The binder covered a surface formed by a long loop and nearby strands and helices of its target, a JAB domain-containing protein from Anaerobutyricum. All structures and binding outcomes described here were computational predictions, and none was measured.

Target sequence: MEIKVSEVMQREDNSLYLKEIEVINYEKMKILNTPDNVVKLMTDVFEINKKISEEIFVIALTTDSKPLHFFRLNRGTVNTSLFDTRGLMISLLLANASAFVVIHNHPSGGILPSKPDIVMTQKLNKAAELLGLTFADHIIVGKREDHYSFREFYDDLAKVQ

Starting sequence of the 63-residue minibinder: MSPSKDDELSPDYLEELKEFLESRMEKYGIPPDSPLRRQVARALESGDREELDRVVRELRRAR

This is the structural model for those sequences.
């Protein structure tokens, strides 16, 4: 598959477009329909499990769980008050996404969600419902391929507490 | 967003975590006398975030 790492960019007239910053070929899978597949791709291609700082990716998907775009979100501080929900939703809508996955790492190796992770997941699920997008999962990566999947834990992201 | 050292797990979350762990041990066929089951029981009794995180990681590796 082609892994398109993309950014939302602005023209001088303030119109928006998607710029493909990087395209990476990855042939070990074709769809991202399980947390194991997402984690394998993200560790193989981006080494998300080895980063010393928290990194957040959002993966825009088709209805068939095929990746459209990979967005790297910047986090300016260590707290959730700076999580950019607006920017995430702009990216997904420009991508014409049907679904999305959020994935981030804990450099400590822990995989259980923090309180801020829970709050962010609740907020994103409400936004996704209003916009008609499927929030397919939120995945936390520790060391190697250790991970936590909110979808596996709760079955329904509306139940996240 | 990494947990701080002051992030304690709520009683409600601990109950959900217990149900999750018990369901997965059954699904993965973990024997009733396995050391992992005893480790899970101890971690749930303590409520310690690091112990619970470790047993969740070990259970997922045992799939």
């Amino acid at each position: 598959m082609e892994i398109k790492v993309s950014e939302v960019m602005q023209r001088e007239d303030n119109s928006l477009y998607l710029k493909e910053i990087e395209v990476i070929n990855y042939e070990k899978m074709k769809i991202l329909n399980t947390p194991d597949n997402v984690v394998k791709l993200m560790t193989d291609v981006f080494e998300i499990n080895k980063k010393i700082s928290e990194e957040i990716f959002v993966i825009a998907l088709t209805t068939d769980s095929k990746p459209l775009h990979f967005f790297r979100l910047n986090r300016g501080t260590v707290n959730t008050s700076l999580f950019d929900t607006r920017g995430l939703m702009i990216s997904l809508l420009l991508a014409n996404a049907s679904a999305f996955v959020v994935i981030h790492n804990h450099p400590s190796g822990g995989i259980l969600p923090s309180k801020p992770d829970i709050v962010m997941t609740q907020k994103l699920n409400k936004a996704a419902e209003l916009l008609g997008l499927t929030f397919a999962d939120h995945i936390i990566v520790g060391k190697r391929e250790d991970h936590y999947s909110f979808r596996e834990f709760y079955d329904d992201l509306a139940k996240v507490q | 967003m990494s947990p701080s050292k002051d992030d304690e797990l709520s009683p409600d979350y601990l109950e959900e975590l217990k149900e999750f762990l018990e369901s997965r041990m059954e699904k993965y066929g973990i024997p009733p006398d396995s050391p992992l089951r005893r480790q899970v029981a101890r971690a749930l009794e303590s409520g310690d975030r690091e112990e619970l995180d470790r047993v969740v990681r070990e259970l997922r590796r045992a799939r």

The binder's N-terminal tail lay near target His106 and Ser114, its first helix faced target Phe153, and its third helix ran past target Ile111 and His147. Each variant made two replacements in the binder and was compared with the best design so far.

## Positions 13 and 20

Relative to the starting design, tyrosine 13 to leucine with phenylalanine 20 to tryptophan strengthened the predicted association. Leu13 still touched target Pro113 but lost the tyrosine's hydrogen bond to target Tyr148. Trp20 stayed against target Glu152 and Phe153 and added a hydrogen bond to Glu152, which a phenylalanine ring cannot donate. Both replacements were carried forward.

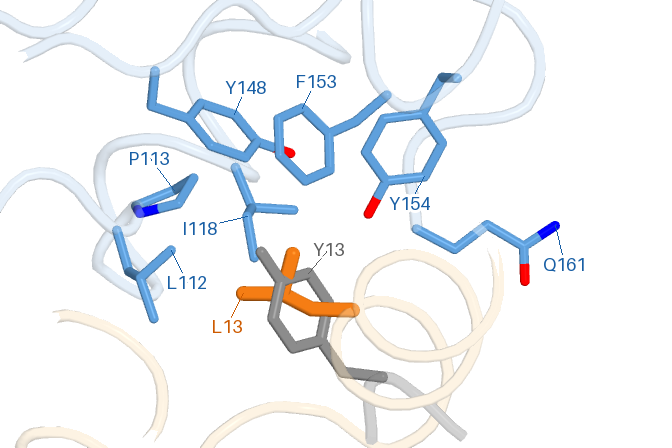
Tyrosine 13 to leucine near target Pro113 and Tyr148, with the old side chain gray, the new one orange and target residues blue. These views use one predicted model apiece and draw its polar contacts as dashes; the text goes by what most predictions agree on, which may be fewer bonds.

## Positions 53 and 63

The model suggested that aspartate 53 to isoleucine with arginine 63 to asparagine left affinity far lower. The variant could not be placed reliably on the target. Asp53 had hydrogen-bonded to the backbone of target Ile111 and Leu112, and Arg63 had formed a salt bridge with target Asp36; neither new side chain could reproduce that chemistry.

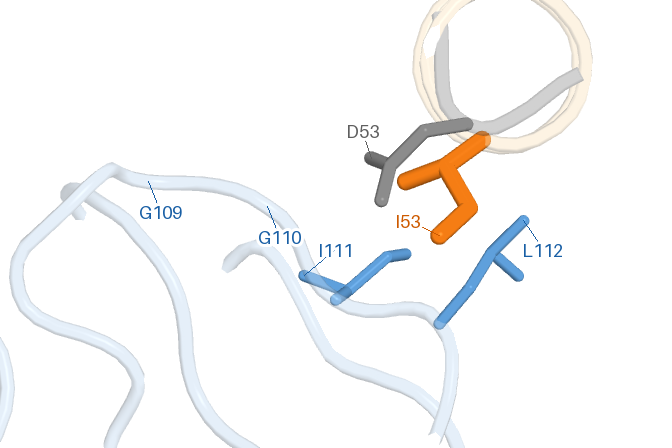
Aspartate 53 to isoleucine beside target Ile111 and Leu112, with the variant overlaid on the earlier pose.

## Positions 53 and 60

Aspartate 53 to tyrosine with arginine 60 to leucine appeared to impair predicted binding severely. Again, no dependable binding arrangement emerged. Tyrosine probably suited the target loop's backbone less than a compact carboxylate, while leucine could not replace Arg60's hydrogen bonding to target His147 or its salt bridge with target Glu152.

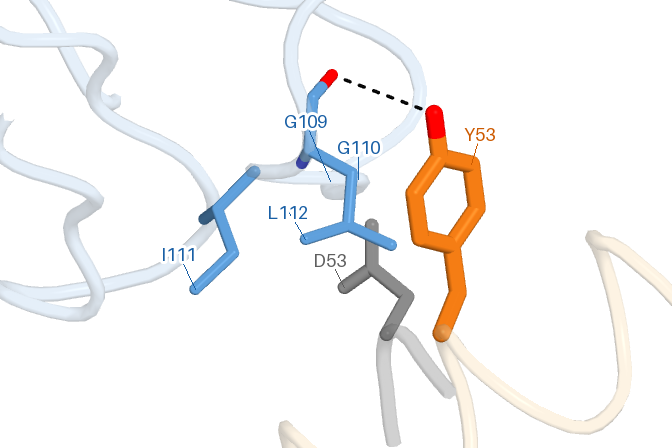
Aspartate 53 to tyrosine beside target Gly110, Ile111 and Leu112.

## Positions 17 and 49

Leucine 17 to phenylalanine with arginine 49 to tyrosine seemed, in the model, to hurt binding greatly. Phe17 touched target Leu112 and Phe153, as leucine had. Arg49 had hydrogen-bonded to the backbone of target Leu112 and Pro113, but Tyr49 retained only the Leu112 bond, perhaps because one hydroxyl cannot match arginine's several donors.

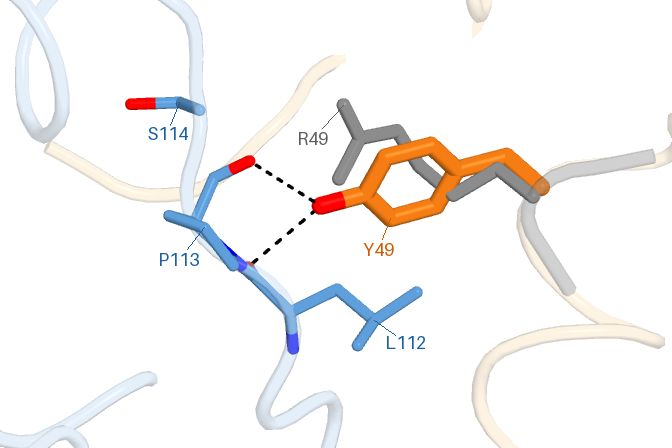
Arginine 49 to tyrosine near target Leu112 and Pro113.

## Positions 8 and 16

Glutamate 8 to glutamine with glutamate 16 to tryptophan loosened the binder's predicted hold. Glu8 had only grazed target Lys115, and Gln8 made no lasting contact. Trp16 kept the contact with target Tyr154 and added one with target Phe153, so the contacts did not readily explain the decline.

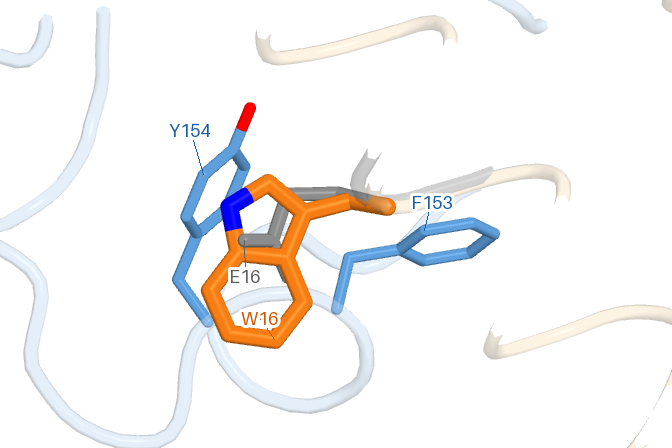
Glutamate 16 to tryptophan beside target Phe153 and Tyr154.

## Positions 2 and 17

Predicted binding improved in the variant combining serine 2 to aspartate and leucine 17 to valine. Ser2 had simply rested against target His106. Asp2 also reached target Pro107, hydrogen-bonded to the side chain and backbone of target Ser108, and bonded through its own backbone to target Glu54. These additions plausibly mattered, although Val17, which kept target Phe153 but left Leu112, may have contributed. Both replacements were retained.

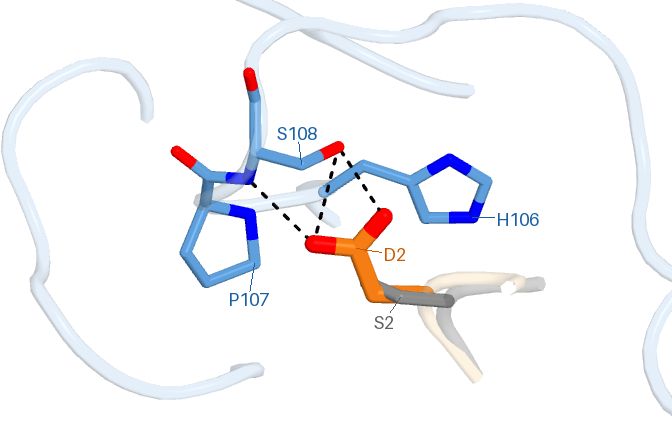
Serine 2 to aspartate beside target His106, Pro107 and Ser108.

## Positions 52 and 60

Against the best design so far, leucine 52 to asparagine with arginine 60 to histidine greatly weakened the predicted association. Either residue at position 52 only brushed target Leu112. His60, shorter than arginine and usually neutral, lost the hydrogen bonds to target His147 and the salt bridge with target Glu152, the likelier cause.

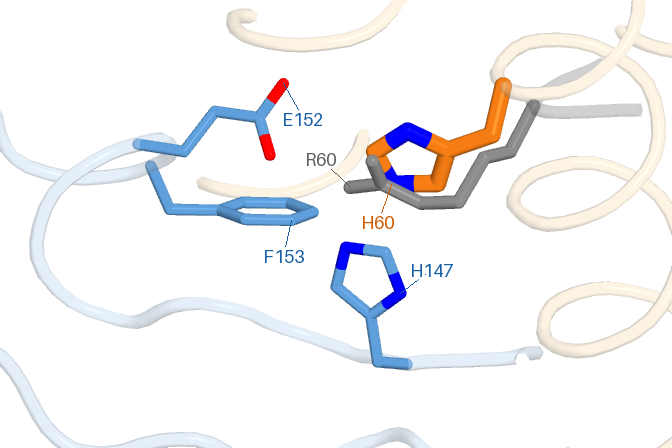
Arginine 60 to histidine near target His147 and Glu152.

## Positions 9 and 12

The model suggested that leucine 9 to tyrosine with aspartate 12 to histidine lowered affinity considerably. Tyr9 made fuller contact with target Leu112, and His12 traded a hydrogen bond with target Tyr154 for one with target Gln161. Meanwhile, binder Arg49 lost its bonds to the target backbone, possibly because the larger tyrosine crowded that region.

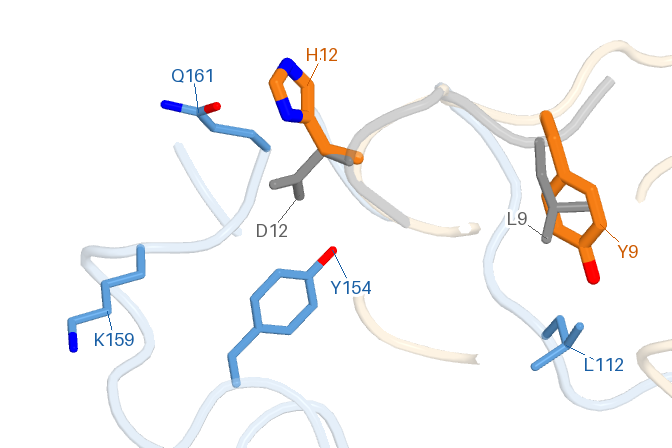
Leucine 9 to tyrosine and aspartate 12 to histidine near target Leu112, Tyr154 and Gln161.

## Positions 1 and 16

Methionine 1 to serine with glutamate 16 to valine appeared to improve predicted binding. Ser1 preserved the hydrogen bonds from its backbone to target Glu54, His106, Ser114 and Asp117, left target Pro116, and added a side-chain bond to Ser114. Val16 offered a small nonpolar surface to target Phe153 and Tyr154, though Trp16 had reached both without an overall gain. Both replacements were kept.

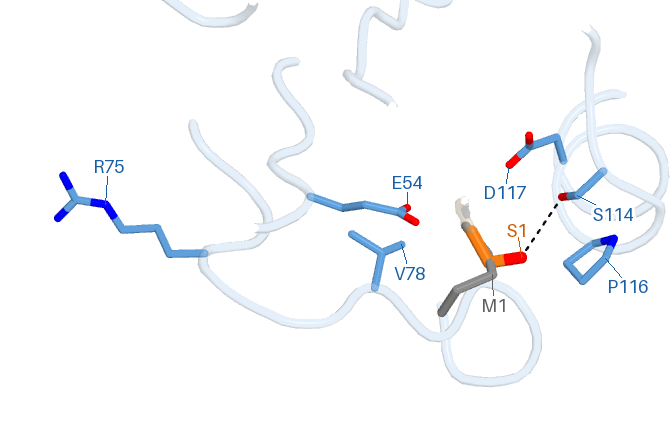
Methionine 1 to serine among target Glu54, Ser114, Pro116 and Asp117.

## Positions 1 and 20

Serine 1 to threonine with tryptophan 20 to phenylalanine seemed to hurt modelled binding. Thr1 still bonded to target Ser114 and now touched Pro116, but its backbone bond to target Glu54 disappeared. Phe20 kept target Phe153 while losing contact with Glu152, hydrogen bond included. Either loss could have been responsible.

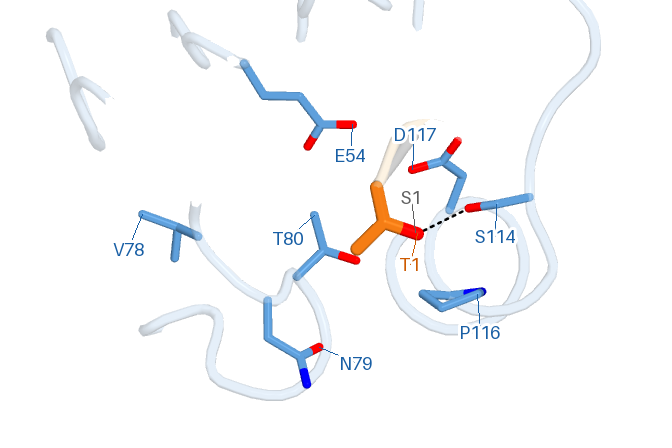
Serine 1 to threonine near target Glu54, Ser114 and Pro116.

## Positions 2 and 60

Aspartate 2 to proline with arginine 60 to tyrosine left the predicted hold looser. Pro2, lacking both a backbone amide hydrogen and a carboxylate, lost the bonds to target Glu54 and Ser108 and touched only His106. Tyr60 hydrogen-bonded to target Glu152 but supplied no positive charge and no longer engaged target His147.

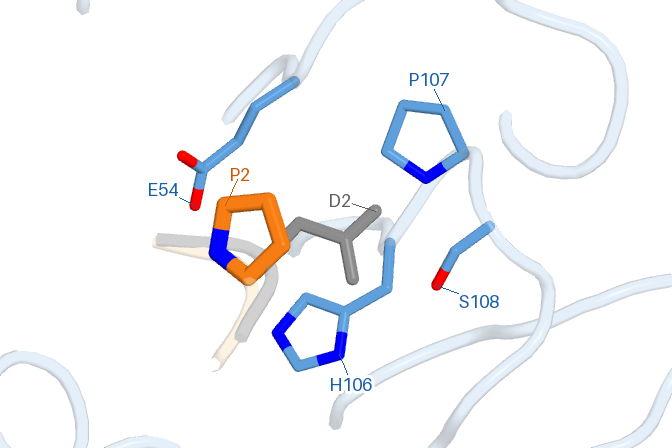
Aspartate 2 to proline near target Glu54, His106 and Ser108.

## Positions 57 and 60

In predicted binding, the variant with arginine 57 to asparagine and arginine 60 to leucine was heavily impaired. The shorter Asn57 kept target Asp146 but no longer reached Ile111. Leu60 merely skimmed target Ile111 and His147 and formed no salt bridge. Removing two positive charges probably suited this acidic patch poorly.

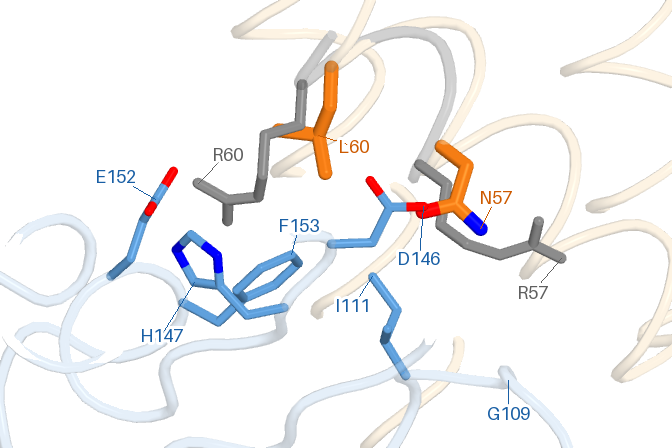
Arginine 57 to asparagine and arginine 60 to leucine near target Ile111, Asp146, His147 and Glu152.

## Positions 52 and 56

Compared with the best design so far, leucine 52 to valine with valine 56 to isoleucine weakened the predicted association. Glancing contacts became closer: Val52 met target Leu112, and Ile56 met target Ile111, Leu112 and Phe153. However, binder Asp12 lost its hydrogen bond to target Tyr154, and binder Arg60 its bond to the target His147 side chain, suggesting that the new packing disturbed the fit.

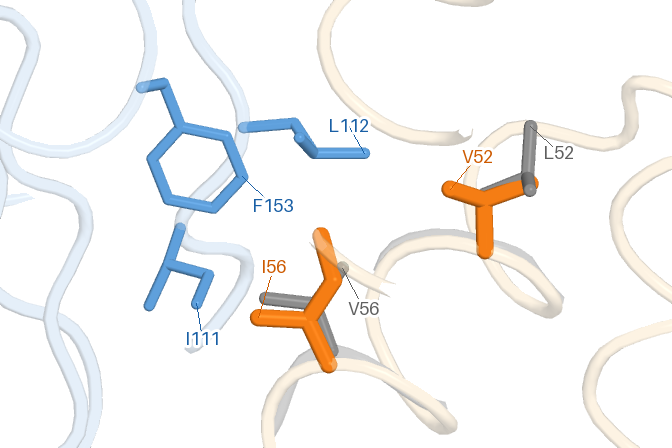
Leucine 52 to valine and valine 56 to isoleucine near target Ile111, Leu112 and Phe153.

## Positions 49 and 52

The model suggested that arginine 49 to lysine with leucine 52 to asparagine left affinity much lower. Neither new residue engaged the target consistently. Lysine preserved the charge but not the bonds to the backbone of target Leu112 and Pro113, hinting that arginine's shape and donors mattered more than charge alone.

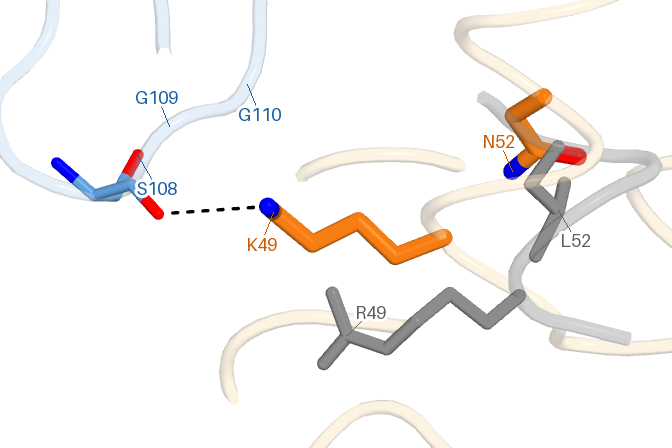
Arginine 49 to lysine and leucine 52 to asparagine near target Ser108 to Gly110, with the old binder overlaid on the new pose.

## Positions 3 and 20

Proline 3 to valine with tryptophan 20 to glutamate appeared to impair computed binding sharply. Val3 kept target Ser114 but lost His106, and may have left the tail more flexible. Glu20 still touched target Phe153 but lost the hydrogen bond to Glu152, whose negative charge would be expected to repel it.

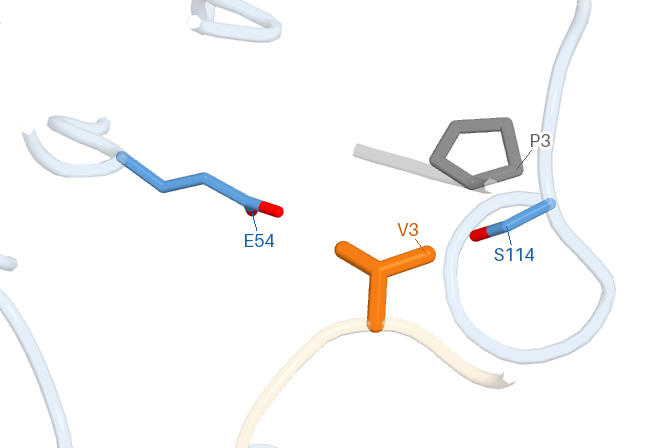
Proline 3 to valine near target Glu54 and Ser114, with the old binder overlaid on the new pose.

## Positions 1 and 56

Serine 1 to aspartate with valine 56 to isoleucine seemed to hurt predicted binding. Asp1 kept its backbone bonds but lost the side-chain bond to target Ser114 and brought a negative charge near target Glu54. Ile56 lay against target Ile111 and Phe153, while binder Asp53 lost its bond to target Leu112.

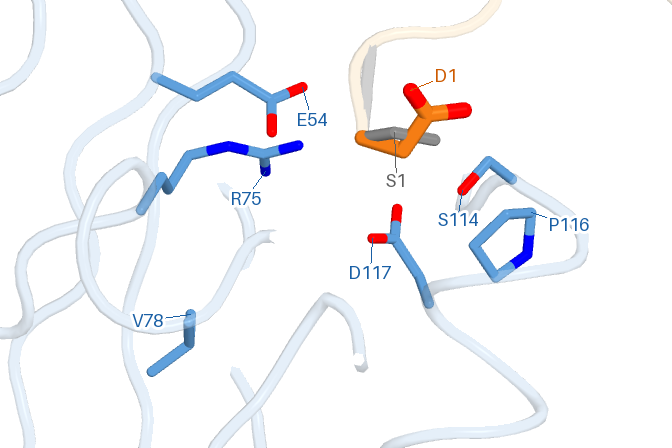
Serine 1 to aspartate near target Glu54, Ser114 and Asp117.

## Positions 24 and 61

Arginine 24 to lysine with arginine 61 to leucine loosened the modelled hold. Both arginines had formed salt bridges, Arg24 with target Glu152 and Arg61 with target Asp146. Lys24 only just reached Glu152, and Leu61 made no persistent contact. These losses apparently outweighed any relief from removing a positive charge beside target Arg144.

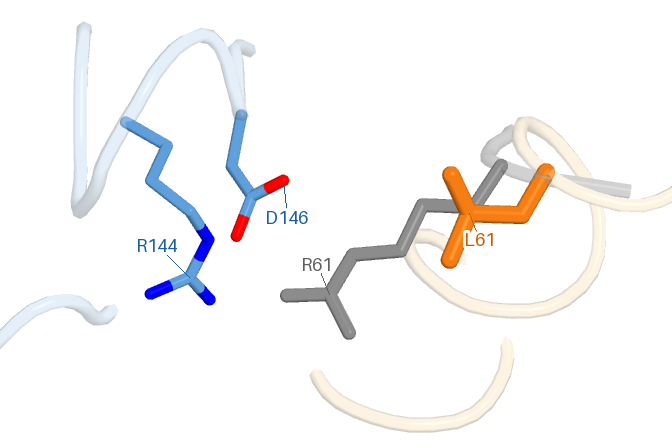
Arginine 61 to leucine near target Arg144 and Asp146.

## Positions 53 and 57

Predicted binding was strongly impaired in the variant with aspartate 53 to valine and arginine 57 to asparagine. Val53 still lay against target Gly110, Ile111 and Leu112 but could not hydrogen-bond to their backbone. Asn57 gained a bond to target Asp146 and lost Ile111. As with the other replacements of Asp53, the missing carboxylate was a plausible cause, though never tested alone.

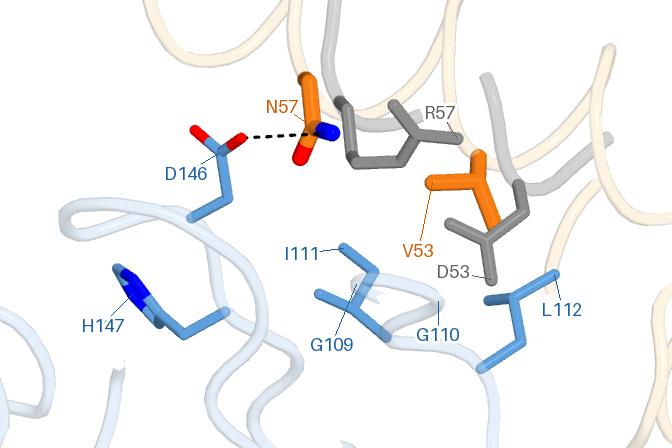
Aspartate 53 to valine and arginine 57 to asparagine near target Ile111, Leu112 and Asp146.

## The resulting design

The best design overall carried Ser1, Asp2, Leu13, Val16, Val17 and Trp20. It was predicted to bind far better than the starting design, through a confidently modelled interface.

Final sequence: SDPSKDDELSPDLLEVVKEWLESRMEKYGIPPDSPLRRQVARALESGDREELDRVVRELRRAR

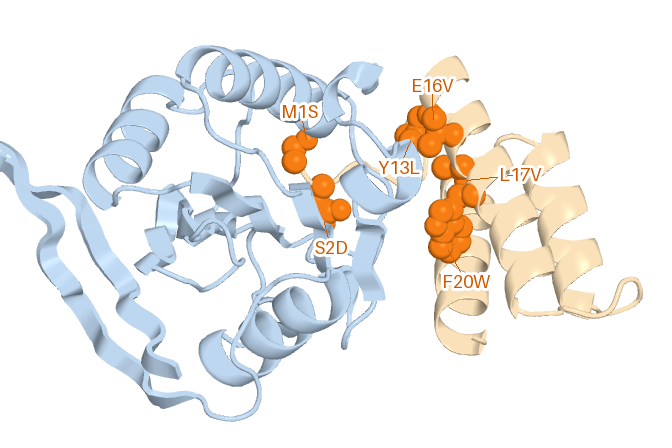
The final complex, with the target pale blue, the binder pale orange and side chains differing from the start shown as orange spheres.

Because replacements came in pairs, individual preferences remained inferences. In the binder's tail, the predictions favored a small hydroxyl at position 1 for target Ser114, aspartate at 2 for target Ser108, and proline at 3. In the first helix, they favored aspartate at 12, modest aliphatic side chains at 13, 16 and 17 against target Pro113, Phe153 and Tyr154, and tryptophan at 20 and arginine at 24 for target Glu152.

In the third helix, they favored Arg49 and Asp53 for the backbone of target Ile111 to Pro113, Arg60 for target His147 and Glu152, and arginines at 57 and 61 beside target Asp146. They argued against negative charge at binder positions 1 and 20, added bulk at 9, 17 and 56, and, above all, trading the third helix's hydrogen bonds and salt bridges for nonpolar contact.